The target was peroxiredoxin-6, a peroxide-reducing enzyme, from a cnidarian; the sequence used may represent a single domain. The site combined acidic loops and an exposed tyrosine with neighbouring helices bearing both nonpolar and charged side chains.

Target sequence: MVNLGDIFPDFNVDTSKGEIHFHTYIKDSWAILFSHPADYTPVCTTELGRVANLVPDFQKRGVKLIALSCDGVESHKGWIKDIKDFSNFQEEFPYPIIADEGRELAVKLGMIDPDEKDAQGLPLTARAVFIIGPDKKLKLSLLYPATTGRNFDEILRVIDSLQLTATKKVATPADWW

Starting sequence of the 71-residue minibinder: SAKEAKKAEIRARRKGLRKFLKRLKKLRAEFPGVEEGYKGISRKEYDKARKEYDRQWAELQIQWEEDVANN

Predicted complex (target, then binder):
Amino acid sequence: MVNLGDIFPDFNVDTSKGEIHFHTYIKDSWAILFSHPADYTPVCTTELGRVANLVPDFQKRGVKLIALSCDGVESHKGWIKDIKDFSNFQEEFPYPIIADEGRELAVKLGMIDPDEKDAQGLPLTARAVFIIGPDKKLKLSLLYPATTGRNFDEILRVIDSLQLTATKKVATPADWW
Amino acid sequence: SAKEAKKAEIRARRKGLRKFLKRLKKLRAEFPGVEEGYKGISRKEYDKARKEYDRQWAELQIQWEEDVANN
Repeated sequence: MVNLGDIFPDFNVDTSKGEIHFHTYIKDSWAILFSHPADYTPVCTTELGRVANLVPDFQKRGVKLIALSCDGVESHKGWIKDIKDFSNFQEEFPYPIIADEGRELAVKLGMIDPDEKDAQGLPLTARAVFIIGPDKKLKLSLLYPATTGRNFDEILRVIDSLQLTATKKVATPADWW
Repeated sequence: SAKEAKKAEIRARRKGLRKFLKRLKKLRAEFPGVEEGYKGISRKEYDKARKEYDRQWAELQIQWEEDVANN
């Protein structure tokens, strides 16, 4: 389990874009690791498509993205075609998707949804979001059940608050935009 | 085997997903801006459109579950 202010774990993983060493991947950047329960499902497809279309907004804020599920790399690569078609995203898919088939990261990071299993009875991930700062520390986390799709405009709002308060020694009030 | 069951599950999801996404694109075209919190109409008009959109979204999910179960 990772608490706010902890150094976020480093790891080597296979992704839709090849092998990634996590701390090297994020280098000196802000980063978001977000999980979804399963490839080729409706809500997950709408979410990853939305994120793909928001990449310019995350790039403007200096944020690197990486997704995760317990599906394999070939599943991710095949599913990306459907995500792109649905979201009218015509370029190369812009962020990697981690294949956590062994559930090692899902368990370590507390992303297991106890109500979700695959056809073999193996556990699946919730809809988690981890926001990691340039110092490799966990700045914010969200943990949603599989039945609640995420609002990624809210994630952009939260990034704006974290970045402002990191540089200005201030806090943002309720309902801040 | 476990591998064969996993492959069959993925095939069923792929087939159902394609149908679902076509239906969702059609639904979104009938209710432009609902998922984006559309502005430029009255709150009453938005609430009415949202209620009908949500009803049809729920029907699409039921259809997806049936399509996956029947493949």

All structures were computed, and changes in binding reflect how a model rated each predicted interface rather than any measurement. Each variant was built on, and compared with, the reference, meaning the best design up to that point.

Mutating binder Leu17 to Asp gave a large predicted loss. This helix 1 leucine had packed against target Tyr40 and Thr41. Aspartate kept those contacts and hydrogen-bonded to Thr45, but placed a negative charge near target Asp82, where repulsion probably outweighed the new bond. Binder Lys6 also lost its salt bridges to Asp71 and Asp118.

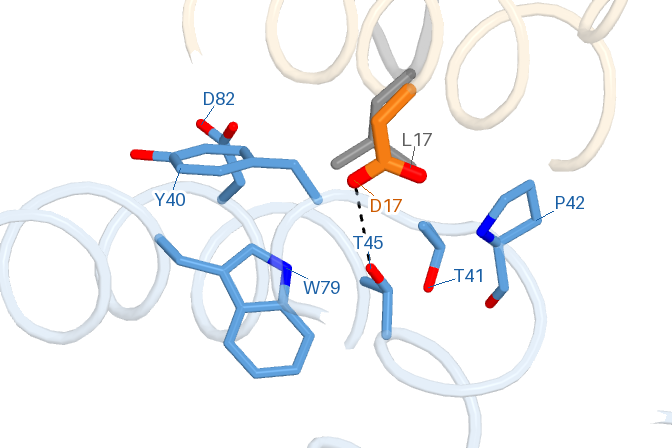
Leu17 to Asp near target Tyr40, Thr41, Thr45 and Asp82, with the old side chain gray, the new one orange and target residues blue. Throughout, dashed lines are the polar contacts of just the one model drawn; only those that persist from model to model count as bonds in the text.

For Arg14 to Tyr, also in helix 1, the predicted effect was strongly negative. Both side chains packed against target Tyr40, but only arginine hydrogen-bonded to it. Losing that bond, or a positive charge beside an acidic surface, may have been responsible.

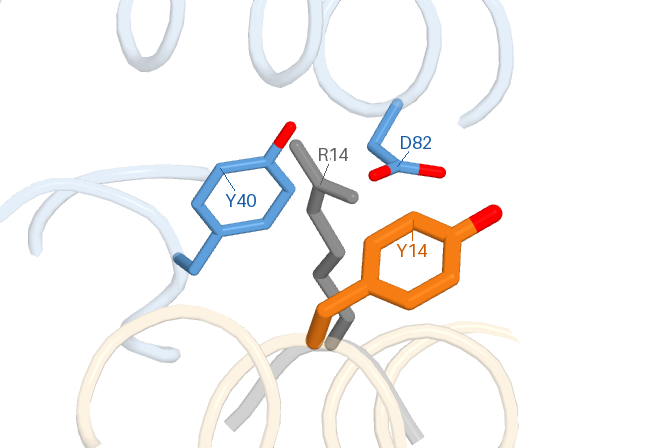
Arg14 to Tyr with target Tyr40 and Asp82.

Changing binder Tyr46 to Glu produced a predicted gain. Neither residue at this helix 3 position made steady contact with the target, so the contacts offered no explanation. This variant became the reference.

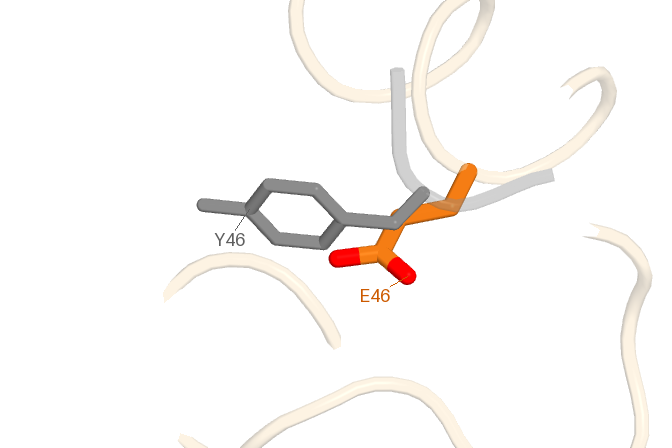
Tyr46 to Glu, with no target residue close enough to be drawn.

Arg13 to Met, combined with Arg18 to Glu, had a negative predicted effect. In helix 1 of the reference, Arg13 hydrogen-bonded to the backbone of target Asp39, formed a salt bridge with Asp71 and packed on Tyr40; methionine retained only the packing. Arg18 had paired with target Asp82, whereas glutamate made no steady contact. Either lost charge pair could have contributed.

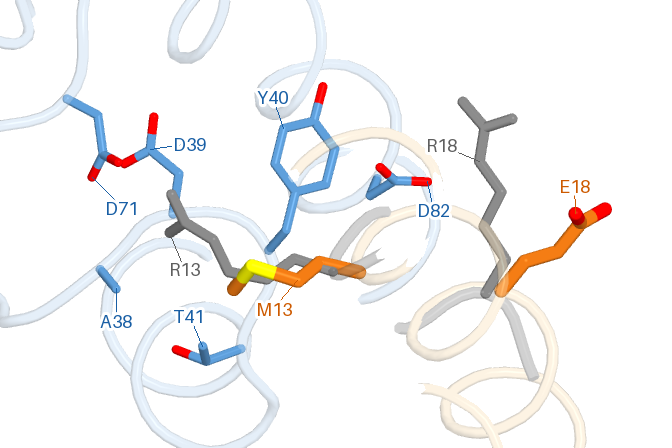
Arg13 to Met and Arg18 to Glu with target Asp39, Tyr40, Asp71 and Asp82.

Ala5 to Met together with Leu24 to Thr left the prediction essentially unchanged. Methionine rested against target Gln120, which alanine had only grazed, and threonine preserved the leucine's contact with Phe86. Both helix 1 substitutions seemed tolerated, although opposing effects could have cancelled. Neither was kept.

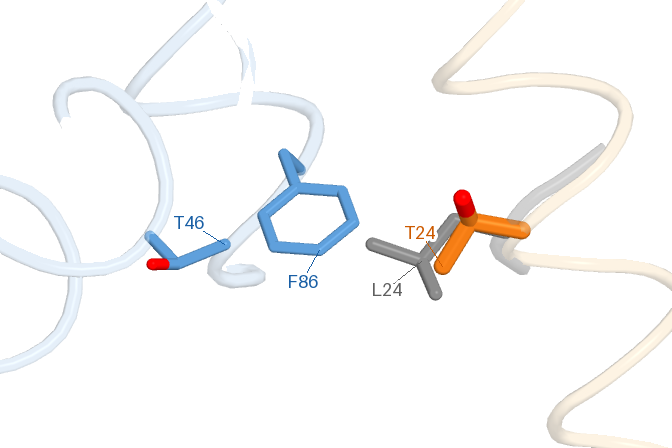
Leu24 to Thr with target Thr46 and Phe86.

A predicted loss followed from Arg13 to Ser with Leu21 to Val. Serine still touched target Tyr40 but lacked the arginine's bonds to Asp39 and Asp71. Further along helix 1, valine lay against Asp85 and Phe86, where leucine had contacted Thr45 and Phe86. Binder Lys6 lost both salt bridges as well. The weakened polar network was a plausible cause, but the two mutations could not be separated.

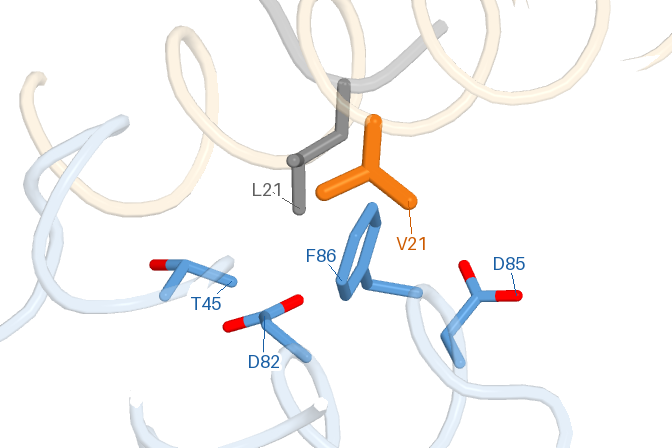
Leu21 to Val with target Thr45, Asp82, Asp85 and Phe86.

On its own, Leu21 to Lys had a neutral predicted effect. Lysine gave up target Thr45, stayed against Phe86 and formed a salt bridge with Asp85. Meanwhile, binder Lys25 lost its own bridge to Asp85, and Arg18 its bridge to Asp82. Charge pairs thus appeared to be traded rather than added, and the reference stood.

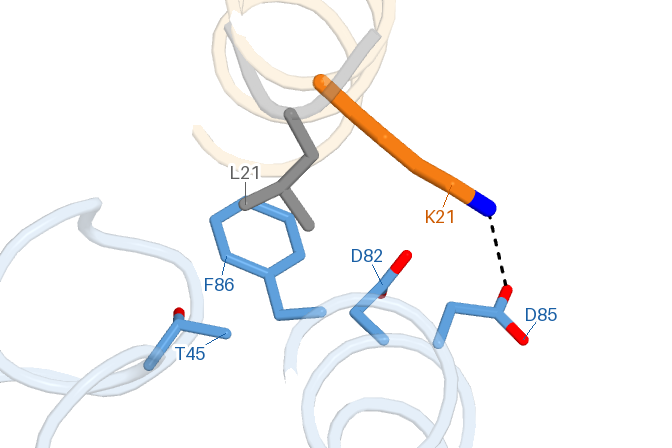
Leu21 to Lys with target Thr45, Asp82, Asp85 and Phe86.

Pairing Glu9 to Leu with Leu24 to Tyr resulted in a large predicted loss. Although close to the like-charged target Asp118, Glu9 in helix 1 had packed on Ala119 and hydrogen-bonded to its backbone. Leucine, whose side chain cannot form such a bond, scarcely reached Ala119. Tyrosine added target Thr46 to the Phe86 contact, but binder Lys6 lost its salt bridges and Arg13 its bond to Asp39. Either mutation might have unsettled the helix.

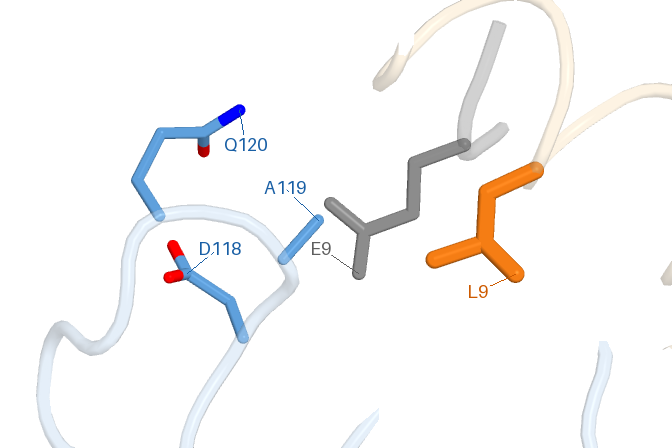
Glu9 to Leu with target Asp118, Ala119 and Gln120.

The predicted effect of Trp64 to Tyr was positive. Tyrosine preserved this helix 3 position's packing on target Thr41 and Pro42 and added a hydrogen bond to the backbone of Tyr40. An aromatic ring tipped with a hydroxyl apparently suited a spot offering both a proline surface and an accessible backbone. The mutation was carried forward.

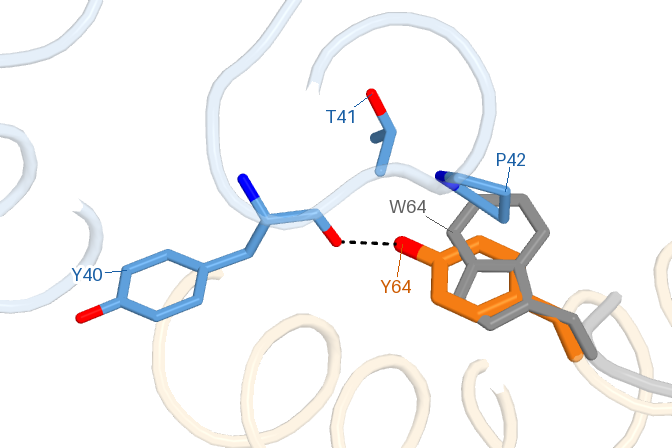
Trp64 to Tyr with target Tyr40, Thr41 and Pro42.

Glu4 to Ala with Phe20 to Val, both in helix 1, yielded a predicted gain. Position 4 had no steady target contact before or after, and valine gave up the phenylalanine's packing on target Pro42. Elsewhere, binder Glu9 gained contact with Asp118, and Ile10 with Asp71 and Ser75, while Leu17 and Leu21 left Thr45. The helix may have settled more favorably, though neither mutation could be credited alone. Both entered the reference.

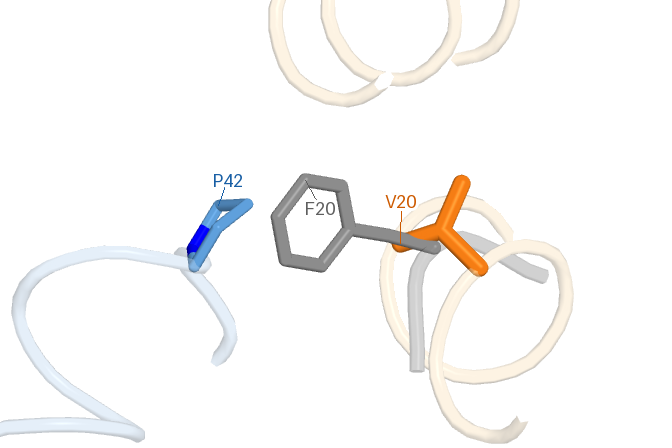
Phe20 to Val with target Pro42.

Replacing Leu60 with His led to a large predicted loss. This helix 3 leucine had packed on target Pro42, whereas the more polar histidine made no steady contact. Binder Ile10, Leu21 and Leu24 also lost contacts, suggesting that nonpolar packing on the proline helped seat the whole binder.

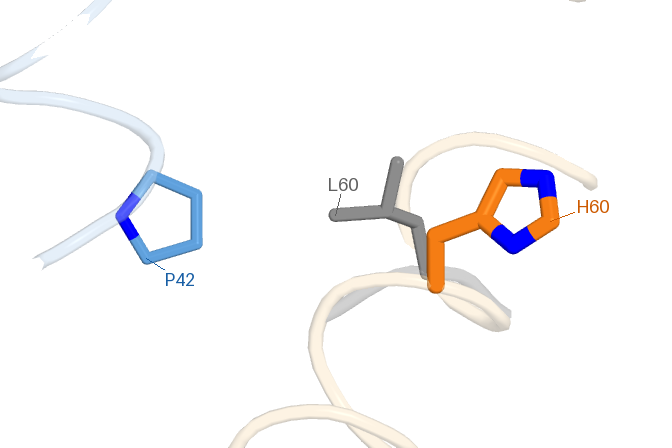
Leu60 to His with target Pro42.

Arg13 to Leu alone had a strongly negative predicted effect. Leucine kept target Tyr40 but lost the packing on Ala38, the hydrogen bond to Asp39 and the salt bridge to Asp71, and the binder shifted on the target. As with methionine and serine, touching Tyr40 evidently did not replace the arginine's polar bonds.

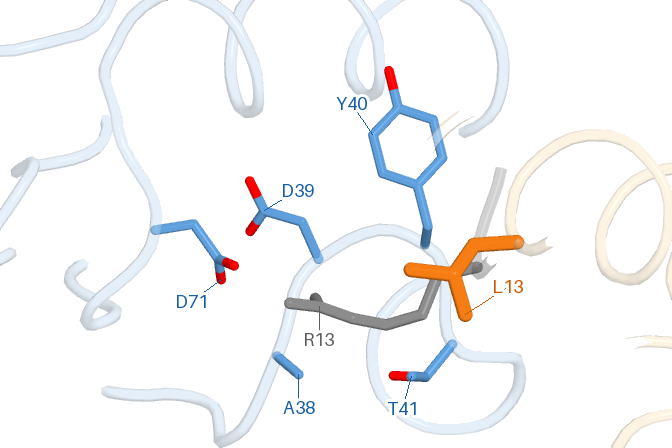
Arg13 to Leu with target Ala38, Asp39, Tyr40 and Asp71.

With Glu9 to Tyr, the predicted loss was large. Tyrosine packed on target Ala119 but lost the backbone hydrogen bond and the contact with Asp118. This single mutation suggested that the bond was worth more than relief from the nearby like charge.

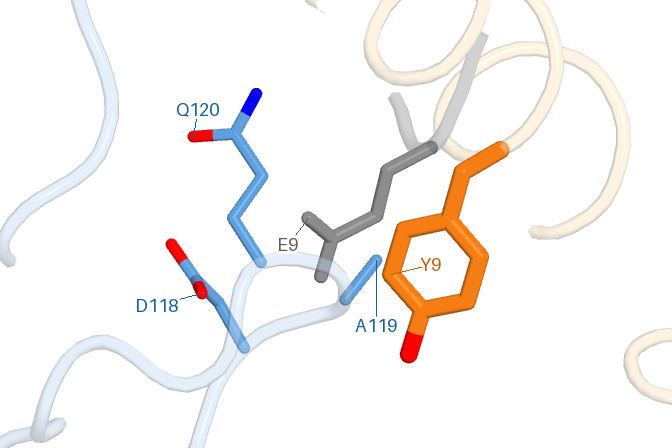
Glu9 to Tyr with target Asp118, Ala119 and Gln120.

Combining Glu9 to Lys with Leu21 to Arg gave a sharply negative predicted effect. Although opposite in charge to target Asp118, lysine made no steady contact. Arginine retained the leucine's packing on Asp85 and Phe86, lost Asp82 and formed no salt bridge. The result fitted a need for the Ala119 hydrogen bond, though arginine may have shared the cost.

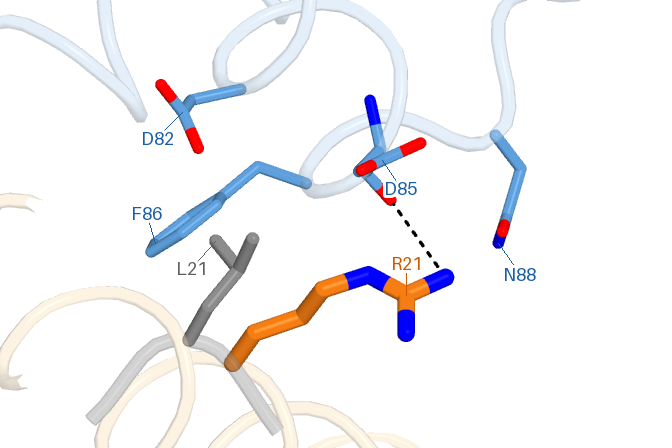
Leu21 to Arg with target Asp82, Asp85 and Phe86.

Arg18 to Lys with Leu24 to Tyr brought a large predicted loss. Despite conserving the charge, lysine did not maintain the salt bridge to target Asp82. Tyrosine kept Phe86 but exchanged target Thr45 and Thr46 for Pro42, from which binder Leu60 disengaged. Shorter reach at position 18 and crowding at position 24 were both plausible causes.

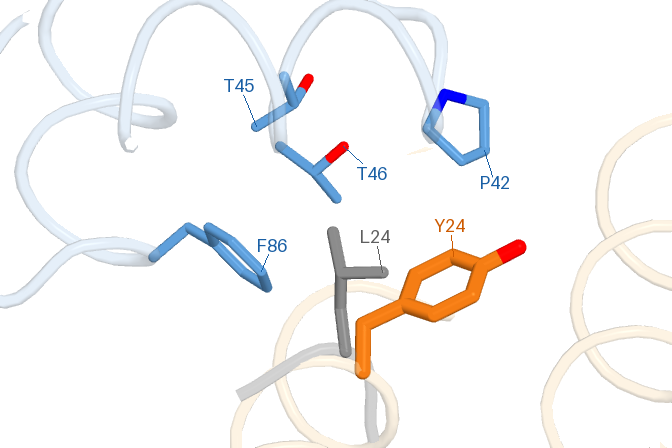
Leu24 to Tyr with target Pro42, Thr45, Thr46 and Phe86.

The best design overall carried Glu4 to Ala, Phe20 to Val, Tyr46 to Glu and Trp64 to Tyr. It showed a large predicted gain over the start, and its interface was modelled with confidence.

Final sequence: SAKAAKKAEIRARRKGLRKVLKRLKKLRAEFPGVEEGYKGISRKEEDKARKEYDRQWAELQIQYEEDVANN

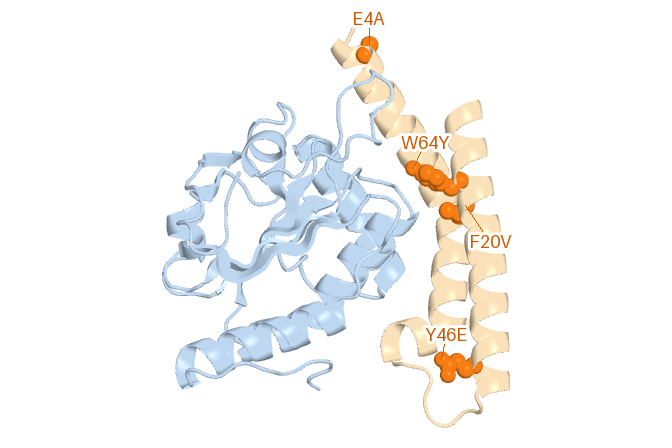
The final complex, with the target pale blue, the binder pale orange and side chains that differ from the start as orange spheres.

Overall, the predictions favored a first helix with polar anchors: Arg13 engaging target Asp39 and Asp71, Glu9 bonding to the Ala119 backbone, and Arg14 beside Tyr40, although its hydrogen bond was absent from the final model. Binder Lys6, Arg18 and Lys25 complemented target Asp71, Asp82 and Asp85, but only Arg18 was varied, and never alone. Packing was supplied by Leu17 on target Tyr40, by Leu21 and Leu24 on Phe86, and from helix 3 by Leu60 on Pro42 and Tyr64, whose ring and hydroxyl met target residues 40 to 42. Lysine at position 21 was tolerated, as was threonine at 24 in a double mutant. The predictions disfavored an acid at position 17, histidine at 60, tyrosine at 14 and every tested replacement of Glu9 or Arg13, and, less certainly, a bulky aromatic at 24.